A nanobody against holo-ACP synthase

The surface this nanobody covers on holo-ACP synthase from Caldalkalibacillus is mostly helix, bordered by a short piece of strand and by loops. It mixes aromatic side chains with acidic and basic ones. All structures and binding outcomes described here come from computation, and none has been measured.

Target sequence: MIIGTGIDMIEINRIEYAVLNNKRFIERVLTSSEQEVYKQYPSSKRQVEFLAGRFAAKEACAKAFGTGIGKRMGFQDISVLADRNGKPQLTVSAHILRSLNVEDGDSVRCHVSISHSKELAIAQVIIEG

Starting nanobody: EVQLVESGGGLVEAGGSLRLSCVASGLTDSIFLMAWFRQVPGQEREFVSHINFIRDDPYYADSVKGRFTISRDNAKNAMYLQMNELKPDDTAVYYCAASVDYYSPSTYPEDYDFWGQGTQVTVSS

Folding the sequences together gives this model.
């Protein structure tokens, strides 16, 4: 049963501006594992596209849970890493699920899809319970 | 770290306009969000408006939408609240707030790390 959905869209140039003008932006949005992936991209354009997609995915996730990004669920509580086929997989920290009173947190499954154009990143998250 | 100073409050007749200013100093390149809240004595602080520095889009409480406009001037490290069509119910102390953390949505006072001392707005009938 679907218990939540969220969608988010962000202009890629907004993410680029944030990277240039807020020294903590990357480390605030990405987990350490995601930062390692970010660093492996060969160009700043690819890095910014990756970051924009993860930003949108995490925003969409927080919308799907009804919290938004904040004290109840922050960027560091959400991980979006690709599987062997390159498909993004979204997980939320177990302690966050418990603090939100999500009964049977082990049965919660999060689905994410991320797409890009030249100008925009968009992500959708669906939560099954 | 971040200091906020409000100005522009005062006494105005109903239907009138005021423009509030908030000047930020210190580590301003760490700010993700700035907001206006207001408070009537004996009541909790009420969200008025915020601007998200990543999306650069304003957001308004329903009670002020269409009448108030938030904006910022990055060159002056300033945020403004243009208040038009003022009503007696808008009488309050108005506070500028800022956060170095990203929150979305961000309508709660506890989401903000730094606060100004407030500026009084009084709307007479």
């Amino acid at each position: 049963m679907i218990i939540g959905t969220g969608i988010d869209m962000i202009e890629i140039n907004r993410i680029e501006y944030a990277v240039l003008n807020n020294k903590r932006f990357i480390e605030r949005v990405l987990t350490s594992s995601e930062q390692e992936v970010y660093k492996q991209y060969p160009s700043s354009k690819r890095q910014v596209e990756f970051l924009a997609g993860r930003f949108a995915a995490k925003e969409a996730c927080a919308k799907a849970f009804g919290t938004g990004i904040g004290k109840r669920m922050g960027f560091q509580d959400i991980s979006v890493l690709a599987d062997r086929n390159g498909k993004p997989q979204l997980t939320v920290s177990a302690h966050i699920l418990r603090s939100l009173n999500v009964e049977d947190g082990d049965s919660v499954r999060c689905h994410v899809s991320i797409s890009h154009s030249k100008e925009l990143a968009i992500a959708q998250v669906i939560i099954e319970g | 770290e971040v200091q906020l100073v409000e100005s522009g409050g005062g006494l105005v007749e109903a239907g009138g306009s005021l423009r509030l200013s908030c000047v930020a100093s210190g580590l301003t390149d760490s700010i993700f969000l700035m907001a206006w809240f207001r408070q009537v004595p004996g009541q909790e602080r009420e969200f008025v408006s915020h601007i998200n520095f990543i999306r650069d889009d304003p957001y308004y409480a329903d009670s002020v939408k269409g009448r108030f406009t938030i904006s910022r001037d990055n060159a002056k490290n300033a945020m403004y609240l243009q208040m038009n069509e003022l009503k007696p119910d808008d009488t309050a102390v108005y506070y500028c707030a800022a956060s170095v953390d990203y929150y979305s949505p961000s309508t709660y006072p506890e989401d903000y790390d730094f606060w100004g001392q407030g500026t009084q707005v009084t709307v007479s009938s």

Residues are numbered sequentially along each chain, with no antibody numbering scheme. At the start, the binder's CDR1 meets the target around Asn22, Phe25 and Arg28. CDR2 reaches the target's Asp8 to Ile10, Arg14, Phe25, Phe55 and Glu59, while CDR3 runs from its Arg28 past Glu59 to the loop of Ile69 to Lys71. Every replacement is made in the binder, and each candidate is built from and compared with the working design, the best one so far.

The first candidate changes Tyr103 to Phe in CDR3, and the modelled interface deteriorates sharply. The tyrosine lies against the target's Gly70 and Lys71, but with phenylalanine the complex cannot be placed with confidence, so no new contacts can be read. Only a hydroxyl is removed, and it has no identified hydrogen bond to the target, which leaves the size of the loss unexplained. Tyr103 stays.

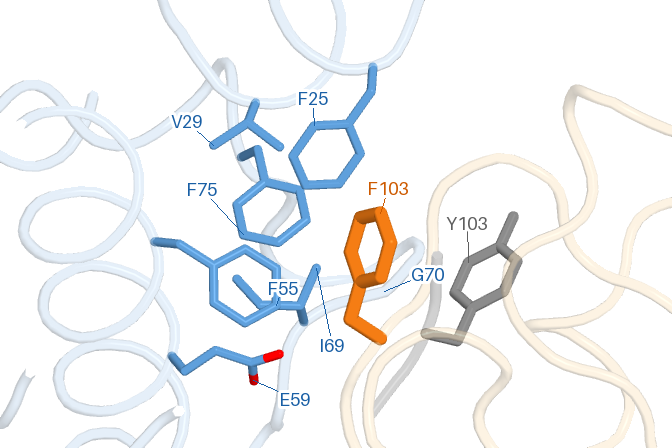
Tyr103 to Phe near the target's Glu59, Ile69 and Gly70, with the old side chain gray, the new one orange and target residues blue. Dashes in these pictures mark polar contacts in a single prediction; some don't hold up in repeat predictions, and the text doesn't count them.

Asp101 to Glu, also in CDR3, is predicted to be tolerated, with no real gain or loss. Both acids form a salt bridge with the target's Arg28, whose long, flexible side chain can probably accommodate the extra methylene. The working design keeps aspartate.

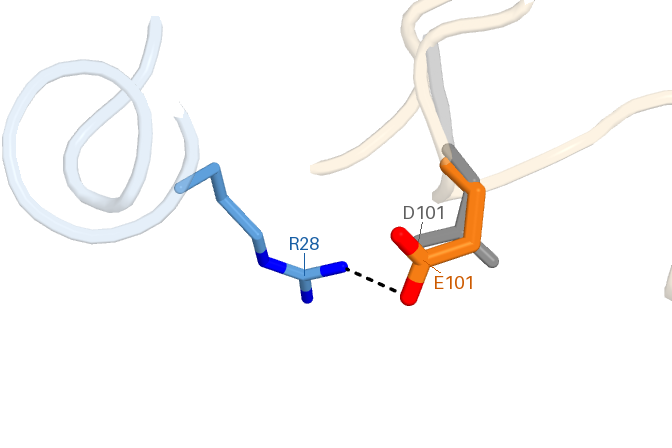
Asp101 to Glu beside the target's Arg28.

The next candidate combines Leu27 to Ser and Ser30 to Thr in CDR1 with Glu110 to Ser in CDR3. It is predicted to bind much more tightly and becomes the working design. Position 27 has no stable contact before or after, and position 110 keeps its backbone hydrogen bond to the target's Lys71. Where Ser30 only grazed the target's Asn22, Thr30 rests against Lys23 and Arg24. The binder's Asp29 now touches the target's Lys23 and pairs with it backbone to backbone, and the backbone of binder Ile31 bonds to target Asn22, although binder Val100 loses its backbone bond to target Arg28. A better seated CDR1 is a plausible cause, but this candidate alone cannot divide the credit.

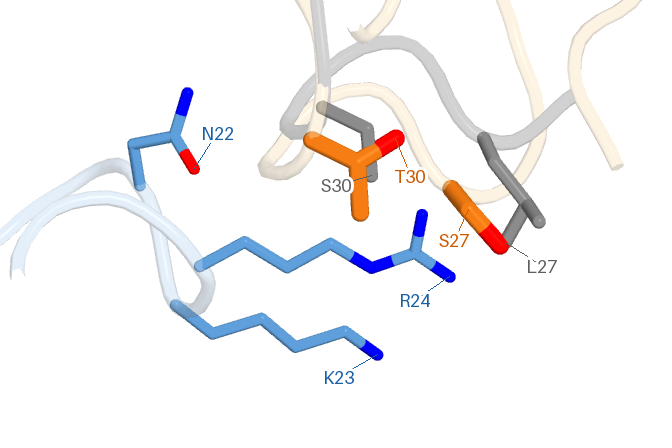
Ser30 to Thr and Leu27 to Ser, with the target's Asn22, Lys23 and Arg24.

With Met34 to Thr, the candidate is predicted to bind far more weakly and is set aside. Neither residue at this CDR1 position makes lasting contact with the target, yet the binder's Phe53 newly meets the target's Tyr17, Ala18 and Asn21. Position 34 usually points into a nanobody's core, so a shorter, more polar side chain may disturb the support beneath the loops. Added contacts need not mean a better fit.

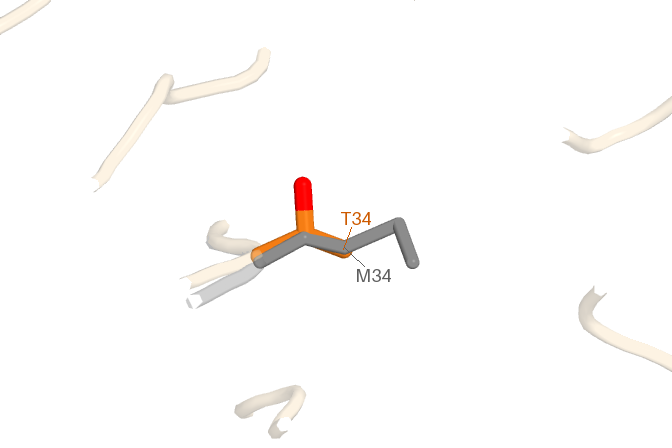
Met34 to Thr, with no target residue near enough to be drawn.

Tyr103 to Leu together with Ser110 to Ala is predicted to be severely damaging. Leucine still touches the target's Gly70 but not Lys71, and Ala110 merely brushes that lysine, without the backbone hydrogen bond. In CDR1, the binder's Asp29 and Thr30 lose the target's Lys23, with Asp29 bonding to Asn22 instead. The pair seems to loosen the hold on the target's Lys71 loop, though either replacement could be responsible, and neither is kept.

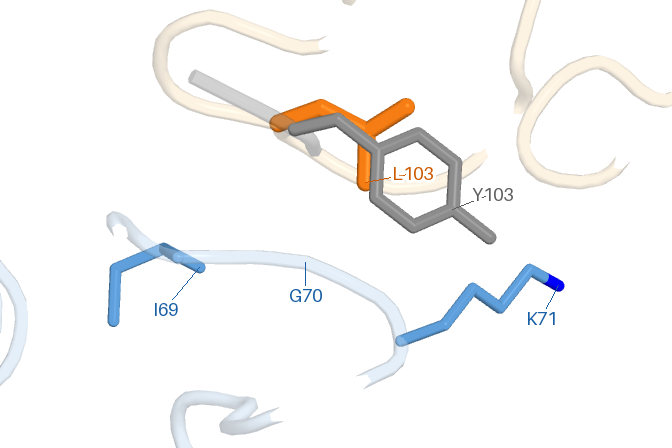
Tyr103 to Leu beside the target's Ile69, Gly70 and Lys71.

Changing Ser110 to Glu restores the starting residue and leaves the modelled interface essentially as good as before. The hydrogen bond to the target's Lys71 persists, as suits a bond made by the binder's backbone. Ser110 remains, but it evidently contributed little to the earlier gain.

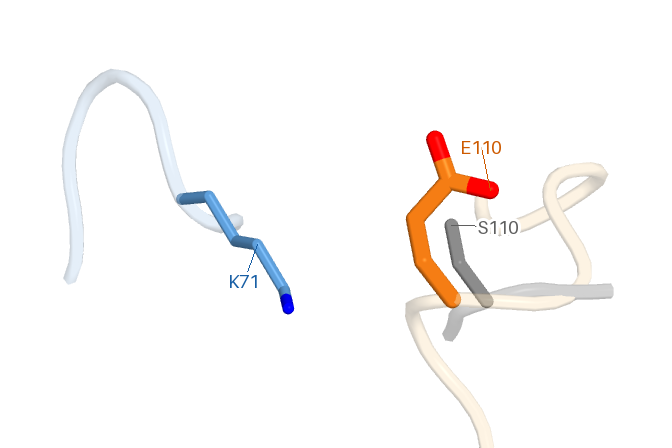
Ser110 to Glu next to the target's Lys71.

Thr30 to Ser also restores a starting residue, and here the modelled interface deteriorates greatly. Serine gives up the target's Lys23 and Arg24 and only skims Asn22 and Arg28. The backbone bonds from binder Asp29 and Ile31 vanish, as does the bond from binder Ser104 to target Glu59, while binder Val100 regains its bond to target Arg28. This isolates Thr30 as an important part of the earlier gain, and it is retained. Its methyl group and branched shape probably both add contact and steady the loop.

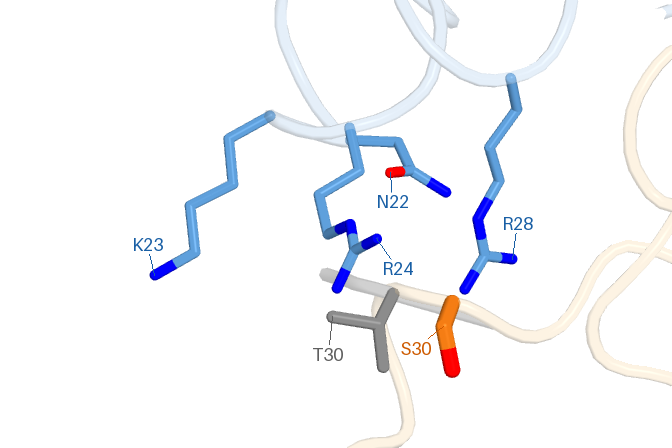
Thr30 to Ser among the target's Asn22, Lys23, Arg24 and Arg28.

Next door, Asp29 to Tyr is predicted to weaken binding substantially. Tyrosine still touches the target's Lys23, but the backbone pairing is gone. The binder's Thr30 also leaves the target's Lys23 and Arg24, and binder Ile31 loses its bond to target Asn22. A small acid may suit this basic patch better than a bulky ring that shifts the loop. Asp29 is kept.

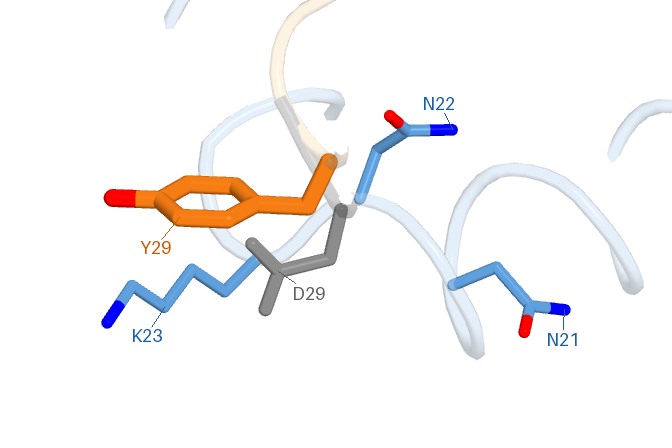
Asp29 to Tyr near the target's Asn21, Asn22 and Lys23.

In CDR2, Ile54 to Val is predicted to be advantageous and enters the working design. Valine preserves the hydrophobic contact with the target's Phe25 and Phe55 and adds Ala18. The backbones of binder Val54 and Phe53 gain hydrogen bonds to the target's Arg14, and binder Asp56 settles against it. Removing one carbon seems to let the loop sit closer to the helix, outweighing a possible repulsion as the binder's framework Arg72 approaches that same arginine.

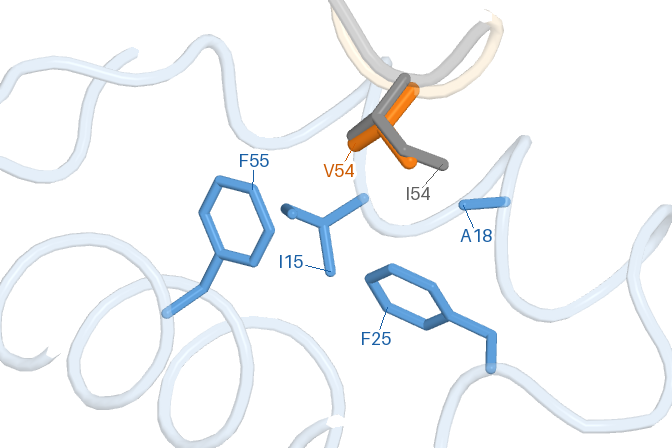
Ile54 to Val among the target's Ile15, Ala18, Phe25 and Phe55.

When Pro58 to Thr in CDR2 is paired with Pro105 to Glu in CDR3, the modelled interface improves, and both are carried forward. Neither position holds a contact with the target, before or after. The binder's Ser104, however, now nestles against the target's Gly68 and Ile69 and adds a hydrogen bond to the Ile69 backbone. Proline restricts the chain, so removing the one beside Ser104 may allow a closer fit, but the two replacements are not tested separately.

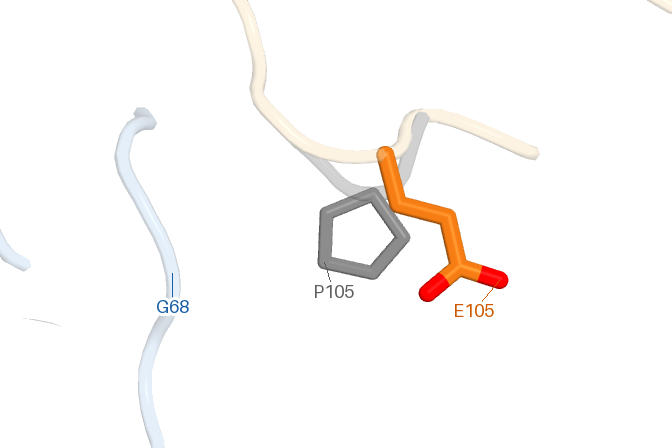
Pro105 to Glu near the target's Gly68.

A candidate carrying Asp29 to Trp and Ile31 to Pro is predicted to bind much more weakly and is dropped. Position 29 loses the target's Lys23, position 31 its backbone bond to Asn22, and Thr30 between them comes away too. Binder Ser104 leaves target Gly68, and binder Arg55 nears the like-charged target Lys63. Tryptophan repeats the bulk of the earlier tyrosine, while proline constrains the backbone and has no amide hydrogen, so either could unseat CDR1.

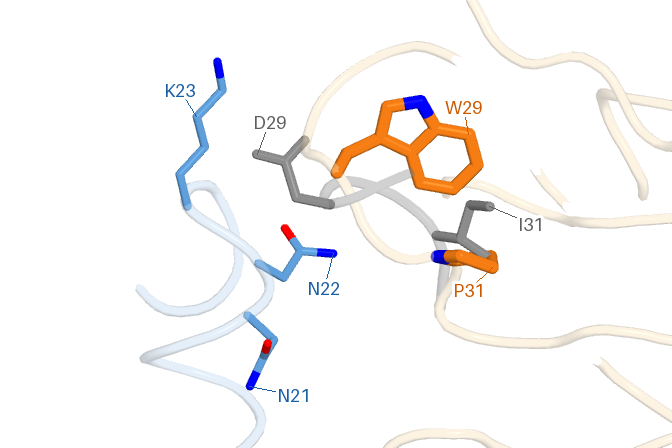
Asp29 to Trp and Ile31 to Pro, with the target's Asn21, Asn22 and Lys23.

Phe32 to Trp, Tyr102 to Arg and Tyr103 to Ile come together, and the combination is predicted to be highly damaging. Trp32 keeps the target's Phe25 and Arg28 but trades Asn22 for Val29 and Phe75. Tyr102 had lain among the target's Phe55, Glu59, Ile69 and Phe75, hydrogen bonding to Glu59, whereas arginine makes only glancing contact with Arg28, Ile69 and Gly70. Ile103 moves from the target's Gly70 and Lys71 to Phe55 and Phe75, and CDR1 loses contacts with Lys23 and Arg24. Arginine probably suits the largely hydrophobic pocket poorly, but the rearrangement cannot be assigned to one replacement. None is adopted.

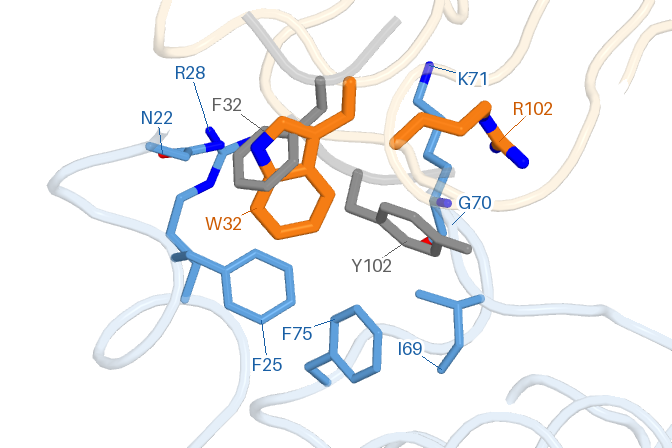
Tyr102 to Arg and Phe32 to Trp, with target residues including Phe25, Arg28, Ile69 and Phe75.

For Asn52 to Asp in CDR2 with Asp101 to Glu, the prediction is weaker binding, so the working design is unchanged. Position 52 stays off the target, and Glu101 keeps the salt bridge to the target's Arg28 while lying closer along it. Yet binder Tyr102 loses packing with target Glu59 and Ile69, and binder Ser104 with target Gly68. Glu101 alone was tolerated, which casts suspicion on the new charge at 52, although that test used an earlier working design.

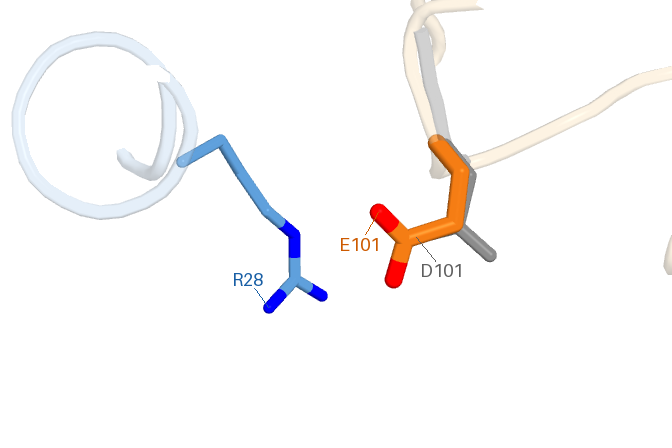
Asp101 to Glu and the target's Arg28.

Phe32 to Ile makes the modelled interface deteriorate markedly and is not kept. The phenylalanine spans the target's Asn22, Phe25 and Arg28, while isoleucine reaches only Asn22. Binder Val100 gains contact with target Arg28, but the binder's Thr30, Val54 and Ser104 lose the target's Lys23, Ala18 and Ile69, respectively. A flat ring can lie against both another ring and an arginine, which a shorter branched chain probably cannot manage here.

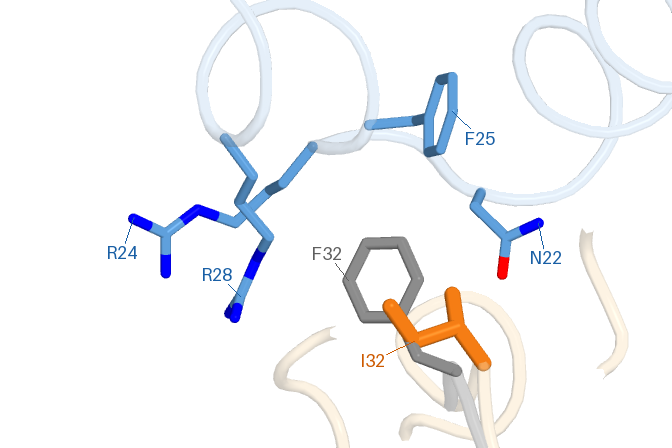
Phe32 to Ile facing the target's Asn22, Arg24, Phe25 and Arg28.

Phe32 to Leu with Asp111 to His in CDR3 is predicted to bind far more weakly, and both are discarded. Leucine, like isoleucine, retains only the target's Asn22. Asp111 forms a salt bridge with the target's Lys71 in the working design, and histidine keeps the contact without the charge pairing. The binder's Asp29 and Thr30 also release the target's Lys23. The result fits a need for the ring at 32, though the lost salt bridge may contribute.

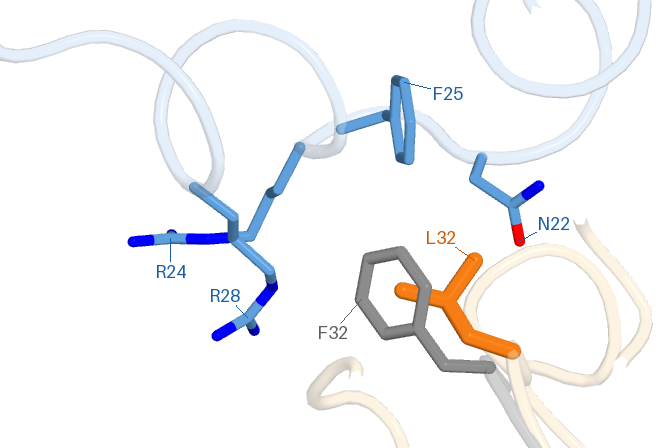
Phe32 to Leu with the target's Asn22, Arg24, Phe25 and Arg28.

Another candidate joins Arg55 to Pro, Tyr102 to Phe and Ser110 to Thr, and is predicted to be strongly damaging. The binder's Arg55 had formed salt bridges with the target's Asp8 and Glu59, bonded to the Met9 backbone and rested on Ile10, whereas proline hardly reaches even Arg14. Phe102 lacks the hydroxyl that bonded to the target's Glu59 and retains only Phe75. Thr110 keeps its backbone bond to the target's Lys71. CDR1 slips from the target's Lys23 toward Asn22, and binder Phe53 meets target Ala18 and Asn21. Losing both of these bonds to Glu59 is a likely cause, with the shares unknown. The candidate is set aside.

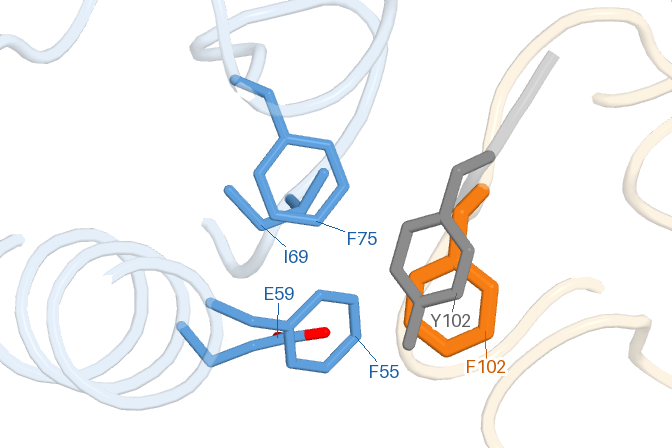
Tyr102 to Phe among the target's Phe55, Glu59, Ile69 and Phe75.

With Arg55 to Met alone, the modelled interface deteriorates heavily, and arginine stays. Methionine lies against the target's Ile10, Arg14 and Phe55, and its backbone bonds to Arg14, but the salt bridges and the bond to Met9 disappear. Binder Asp56 loses packing with target Arg14, and CDR1 loses contacts with target Lys23. A long hydrophobic chain apparently cannot stand in for a positive group between two acids.

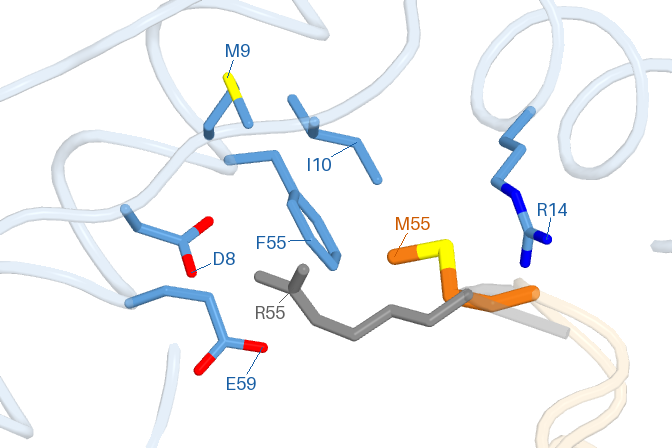
Arg55 to Met near the target's Asp8, Met9, Ile10, Arg14, Phe55 and Glu59.

The best design overall carries Leu27 to Ser, Ser30 to Thr, Ile54 to Val, Pro58 to Thr, Pro105 to Glu and Glu110 to Ser. It is predicted to bind much more tightly than the starting nanobody, with a confidently modelled interface.

Final nanobody: EVQLVESGGGLVEAGGSLRLSCVASGSTDTIFLMAWFRQVPGQEREFVSHINFVRDDTYYADSVKGRFTISRDNAKNAMYLQMNELKPDDTAVYYCAASVDYYSESTYPSDYDFWGQGTQVTVSS

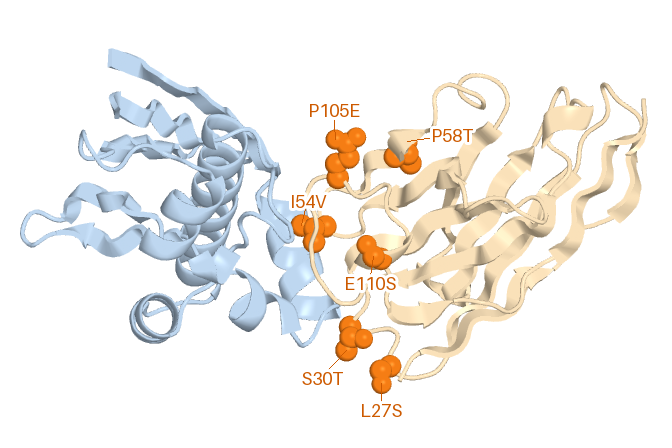
The whole final complex, with the target pale blue, the binder pale orange and side chains that differ from the start as orange spheres.

On this target, the predictions favor a binder with arginine at 55 between the target's Asp8 and Glu59, and a compact hydrophobic valine at 54 against Ala18, Phe25 and Phe55. In CDR1 they favor phenylalanine at 32 across the target's Phe25 and Arg28, and aspartate at 29 with threonine at 30, which appear to position the backbone against Asn22 and Lys23. In CDR3 they favor an acid at 101 for the target's Arg28, tyrosine at 103 over Gly70 and Lys71, and serine at 104 along Ile69. Tyr102 in the pocket beside the target's Glu59 and Asp111 opposite Lys71 also look worth keeping, though each was replaced only in combination. Position 110 accepts serine or glutamate. The predictions disfavor large rings at 29, serine at 30, aliphatic chains at 32, threonine at 34, an uncharged residue at 55 and loss of the tyrosine at 103, and a recurring warning sign is CDR1 coming away from the target's Lys23.